User: A lone arginine reaches from a strand into a site otherwise made of helices and loops. It belongs to my target, a bacterial DUF98 domain-containing protein.

Target sequence: MPPDYPVSLSLEKLYGLFGEMSRPDYVPVPAEAVPPPYNHLLVHHQHMTVTMEAFYGGPVALRVLARKRFDSWYARKILLLREQRVVQFGMMRIHLDLCSVEVRSAILREDTPLGHILIQHRVLRYIEPVAYLRLFPDAAMCAWFGLAKPQETYGRLAIIHCDHQPAVELLEIAAPVILPAR

Starting minibinder, 63 residues: NKMTEEEILEKFRKAVEKSLDEETLLGAVKLSKQYKKQNPGKTEEEVKELRFKMLDIFFDAQR

The predicted pose of the binder on its target:
Amino acid sequence: MPPDYPVSLSLEKLYGLFGEMSRPDYVPVPAEAVPPPYNHLLVHHQHMTVTMEAFYGGPVALRVLARKRFDSWYARKILLLREQRVVQFGMMRIHLDLCSVEVRSAILREDTPLGHILIQHRVLRYIEPVAYLRLFPDAAMCAWFGLAKPQETYGRLAIIHCDHQPAVELLEIAAPVILPAR
Amino acid sequence: NKMTEEEILEKFRKAVEKSLDEETLLGAVKLSKQYKKQNPGKTEEEVKELRFKMLDIFFDAQR
């Protein structure tokens, strides 16, 4: 039986899984410094899928930009979309041996957001936020978010514990949000 | 009869007191759609503002 995985999570490590040398500029920030509405998007223990659906008022769809599989785990870069608008960029590493056969198969179909899969399969889970980030999107992220120029946004690093084991490592970056005018 | 904004928020607050789960969180979407249907003169921004108040209630309770 393998021991508990040592969990070391950073933006650089997730980007490194895809051999990417370019990163968005970012500064780690404490939870208290994450402003509205990003604090409601990020500073919590809920799945981003459900949070994005609640925030934007309807279902989001998954788009997988890239994937890699090696040994017992699977990594991917993704977008979440609401009505053809990108609302989130994500990177994750999933330890497939910590997932049931049914959950693993559902993940590898790449058609359903991870949060939905874990909910639908009633996985015992806890989401541990690890860090919060203030970011300026790079050129790729600006293109995905539909930004004519870089615009400050926020993200988080998190771990999803499934059956008390650290099964998923996540970077989740929200598309910039314009607050309602008064 | 149609519900006021305050009646919607109180209904949601009671749901949050019962459970802090995904179904309750997505109840904010359901209730805001109900509010828009009952108040067709409200703009999408006004409905979004009501939904954000429900999100405040949910995440404040989680803290």

How do they meet?

Expert: Every structure and binding effect here is predicted by computer, not measured. On the binder's second helix, E22 forms a salt bridge with that arginine, target R125, while L25, L26 and V29 lie across target V50, E53, A54 and G57. The binder's third helix runs past target F55, H40, H44 and Q46. Each mutant is built on and compared with the incumbent, the best design so far.

User: Does E22D make the binder less effective?

Expert: No, it is predicted to be about equally effective. The shorter acid keeps the salt bridge to target R125, still rests against target V50 and I119, and adds a hydrogen bond to target Q46. Either acid seems able to reach the arginine. The starting design remains the incumbent.

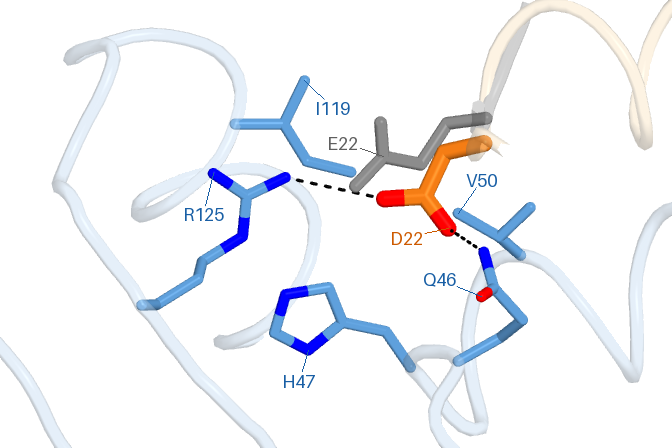
E22D beside target Q46, V50, I119 and R125, with the old side chain gray, the new one orange and target residues blue. In every panel, a dashed line is a polar contact in that particular model; the text counts only contacts that most of the models share.

User: Should L26Y count as a gain-of-binding mutant?

Expert: No, it loses predicted binding. This second-helix leucine sits against target V50 and E53, whereas the tyrosine mutant cannot be placed reliably. The larger, stiffer ring may not fit against the target helix.

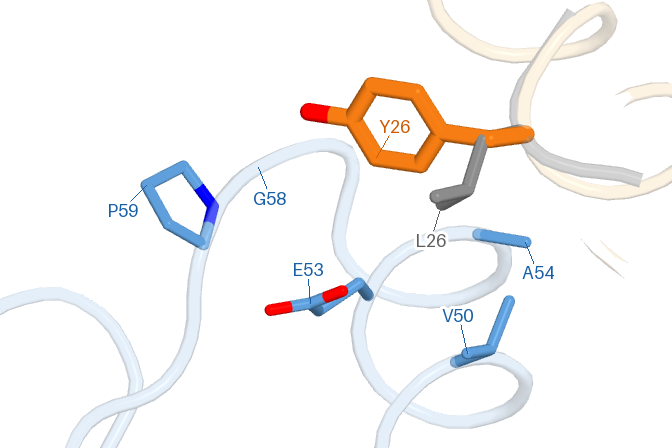
L26Y with target V50, E53 and A54.

User: Does L26F+F59Y+Q62M cost us anything?

Expert: Yes, a great deal of predicted binding is lost. In the incumbent, L26 meets target V50 and E53, F59 on the third helix leans on target H40 and H44, and Q62 grazes the target's H44 to Q46 loop. No dependable arrangement emerges for the mutant. A ring at binder position 26 may again be troublesome, but the swaps cannot be judged separately.

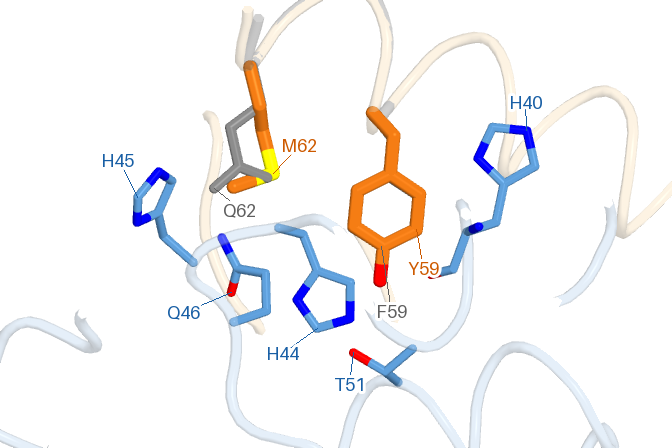
F59Y+Q62M, overlaid on the earlier design's pose, near target H40, H44 and Q46.

User: Say whether F52L raises binding.

Expert: It does in the prediction, and this mutant becomes the incumbent. The third-helix phenylalanine touches target F55 and P180. Leucine keeps only F55, while binder Q62 settles against target Q46. A smaller hydrophobic side chain may let the helix seat more comfortably.

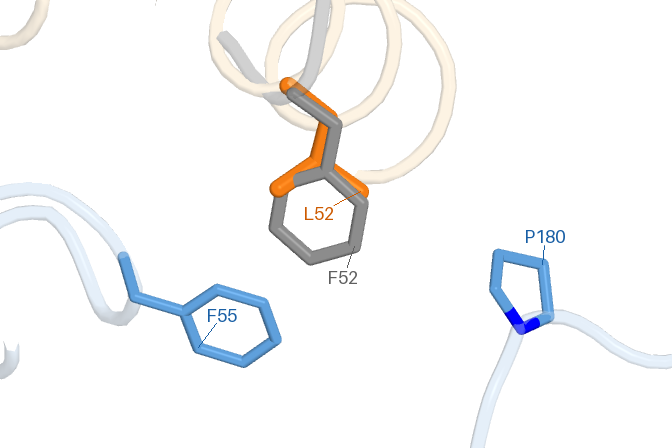
F52L with target F55 and P180.

User: Does K48I improve binding, or is it a liability?

Expert: It's a severe predicted liability. This third-helix lysine has no consistent target contact, yet with isoleucine the binder's placement becomes uncertain. The contacts don't explain the loss.

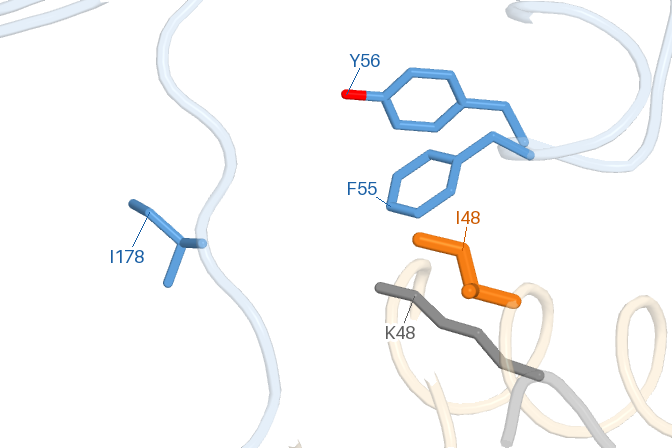
K48I near target F55, Y56 and I178.

User: Determine whether binding rises after L55M.

Expert: No, computed binding stays about flat. The third-helix leucine covers target A54 and F55, and the longer, flexible methionine also reaches target H40. That reach brings no clear benefit, so the incumbent keeps leucine.

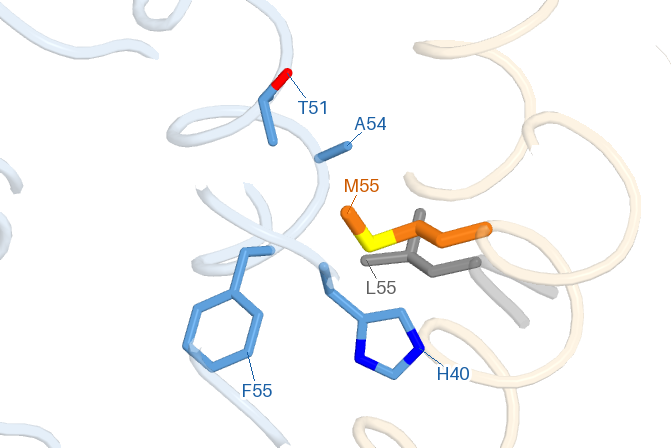
L55M among target H40, T51, A54 and F55.

User: Does D56E leave the binder less effective?

Expert: Yes, far less effective, as modelled. The third-helix aspartate lies against target H40 and hydrogen-bonds to it, while the glutamate mutant has no trustworthy bound structure. Since the charge is unchanged, the interaction probably depends on side-chain length and geometry.

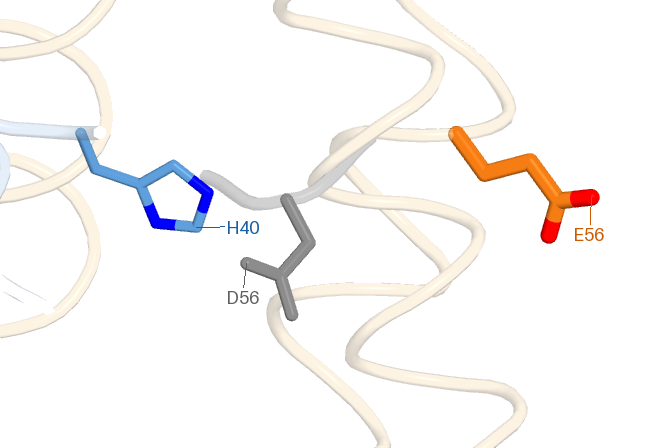
D56E, superimposed on the earlier design's pose, beside target H40.

User: Is E22W a gain-of-binding swap?

Expert: No, it is expected to lose binding. Tryptophan still covers target V50 and I119 but gives up the salt bridge to target R125. Elsewhere, the binder gains contact with target Y56, while its F58 and Q62 leave target Q46. Given that aspartate is tolerated, the missing negative charge is a likely cause.

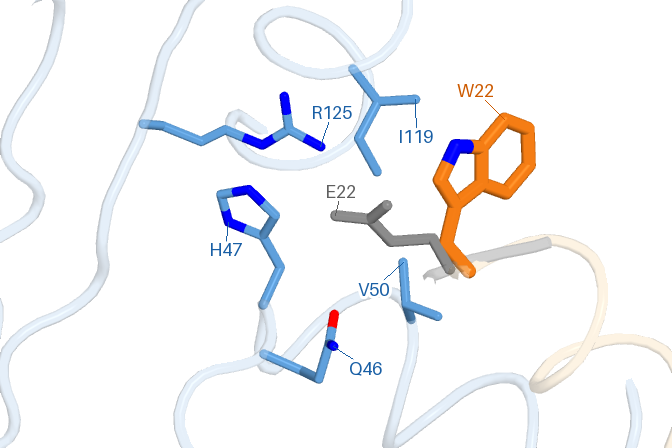
E22W with target V50, I119 and R125.

User: Is there any cost to Q62L?

Expert: Yes, predicted binding is lost. Glutamine, at the end of the third helix, rests on target Q46. Leucine finds no lasting partner, and binder F58 also loses Q46, although binder L25 gains target T51. A polar side chain may suit this polar loop better.

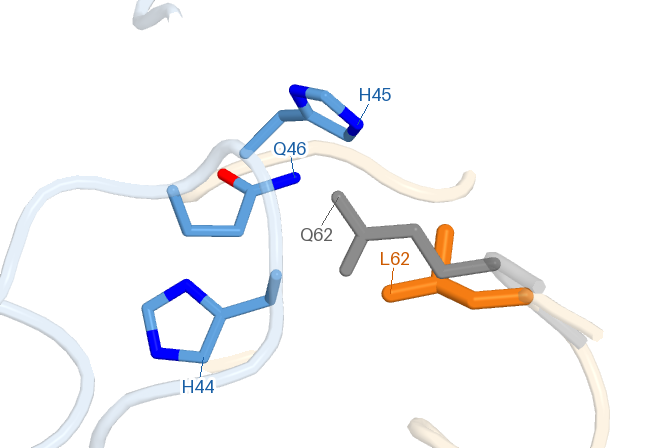
Q62L by target H44, H45 and Q46.

User: Tell me whether A28I+K33N+L55M raises binding.

Expert: It does, by prediction, and all three swaps enter the incumbent. On the second helix, I28 reaches target A54, where alanine has no regular contact, and N33 only brushes target G57, as lysine does. Binder M55 extends beyond target A54 and F55 to H40 and T51, while binder V29 gives up A54. Fuller hydrophobic packing may explain the gain. L55M alone is about neutral, so the other swaps or the combination seem to matter, but no single one earns the credit.

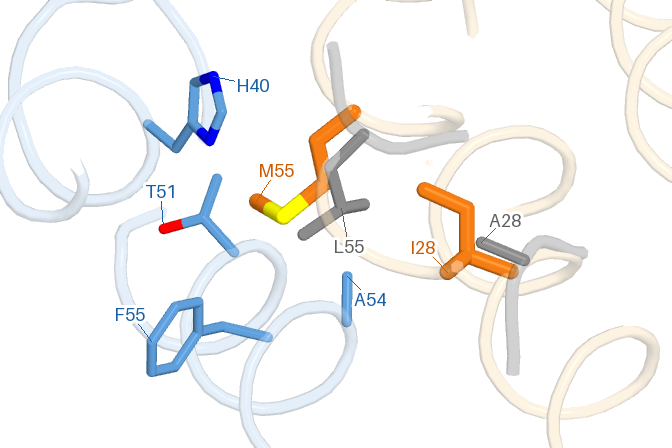
A28I+L55M against target H40, T51, A54 and F55.

User: Is R51F an improvement or a liability?

Expert: It's a major liability in the prediction. This third-helix arginine hydrogen-bonds to the backbone of target A54 and F55 and lies against F55 and G57. The mutant finds no convincing fit. Arginine suits the exposed carbonyls at the end of a helix, and phenylalanine's inability to donate hydrogen bonds from its side chain plausibly explains the drop.

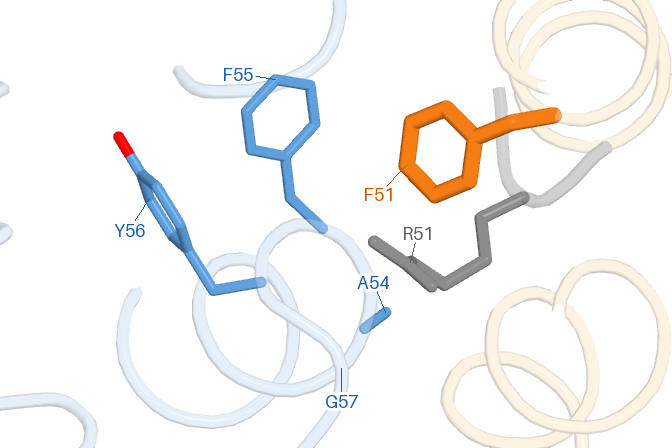
R51F with target A54, F55, Y56 and G57.

User: Determine whether binding goes up with L25K.

Expert: No, modelled binding stays roughly level. The second-helix leucine contacts target Q46, V50 and A54. Lysine loses A54 but keeps the others and hydrogen-bonds to target Q46 and T51. Its polar tip may make up for lost hydrophobic contact. The incumbent stands.

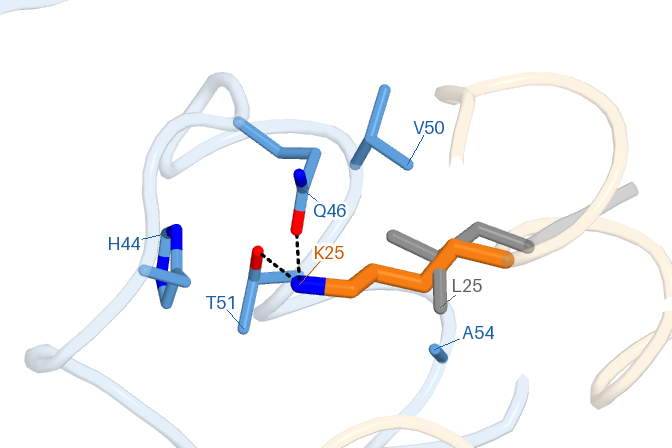
L25K among target Q46, V50, T51 and A54.

User: Does D56I render the binder less effective?

Expert: Yes, it is predicted to be much less effective. Isoleucine cannot replace aspartate's hydrogen bond to target H40, and the mutant's position on the target is unresolved. Together with the glutamate result, this suggests a need for a side chain both short and polar.

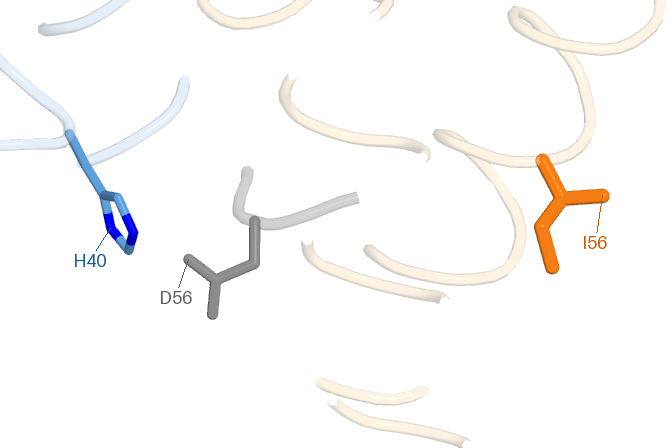
D56I, placed on the earlier design's pose, next to target H40.

User: Should E22I+N33D+F58Y be considered a gain-of-binding mutant?

Expert: No, computed binding falls sharply. Binder I22 touches target Q46, V50 and I119 but lacks the salt bridge to R125. Binder D33 skims target G57, like the asparagine it replaces, and Y58 on the third helix adds a hydrogen bond to phenylalanine's contact with target Q46. The lost bridge is a reasonable suspect given E22W, though the other swaps may contribute.

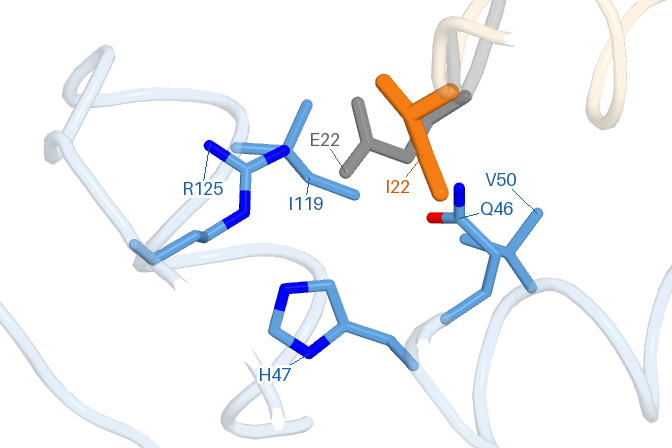
E22I with target Q46, V50, I119 and R125.

User: Does K48W cost any binding?

Expert: Yes, the predicted loss is large. Lysine has only glancing contact with target F55, and the tryptophan mutant yields no reliable complex. Both hydrophobic replacements here fare badly, so lysine's charge or its role within the binder may matter, but the contacts don't settle it.

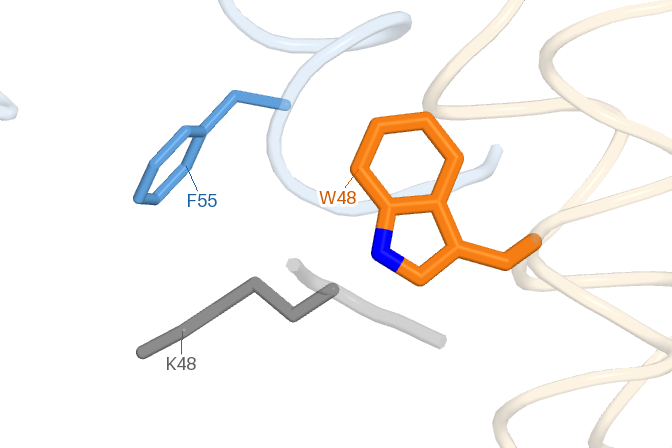
K48W, overlaid on the earlier design's pose, near target F55.

User: Say whether R63K raises binding.

Expert: It does, as computed, and the mutant becomes the incumbent. Neither arginine nor lysine holds a target contact from this loop position at the binder's C-terminus, so the interface offers no explanation.

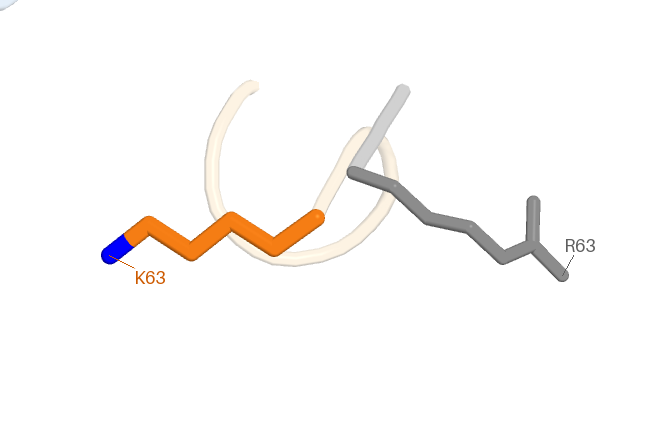
R63K, with no target residue close enough to draw.

User: Which design comes out best overall?

Expert: The one carrying A28I+K33N+F52L+L55M+R63K. Its predicted binding is far better than the starting design's, and its interface is modelled with confidence.

Final sequence: NKMTEEEILEKFRKAVEKSLDEETLLGIVKLSNQYKKQNPGKTEEEVKELRLKMMDIFFDAQK

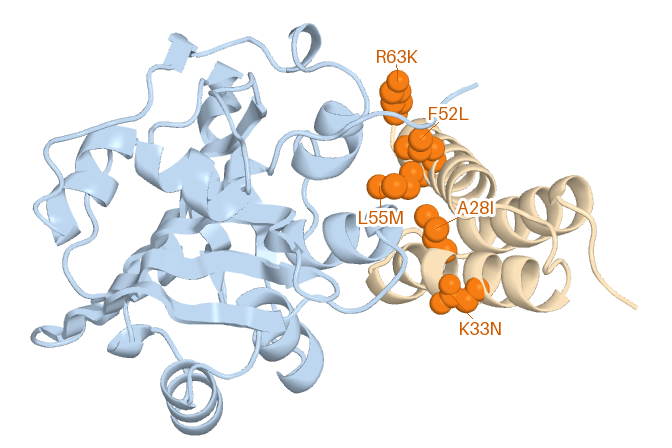
The whole final complex, with the target pale blue, the binder pale orange and side chains that differ from the start as orange spheres.

User: What does this target want from a binder?

Expert: The predictions favor polar anchors around a hydrophobic middle. The binder's anchors are an acid at 22 for target R125, arginine at 51 for the backbone around target F55, and aspartate at 56 for target H40.

Between them, they favor aliphatic side chains at binder positions 25, 26, 28 and 29, over target V50, A54 and G57, though position 25 also accepts lysine. Leucine is preferred to phenylalanine at binder 52, against target F55. Binder M55, favored only in combination, spans target H40, T51, A54 and F55, and binder F59 covers target H40 and H44. At the binder's margins, the predictions favor lysine at 48 and 63 and glutamine at 62.

They weigh against removing the binder's acid at 22, putting an aromatic ring at 26 or 51, lengthening the aspartate at 56, and placing hydrophobic side chains at 48, 56 or 62.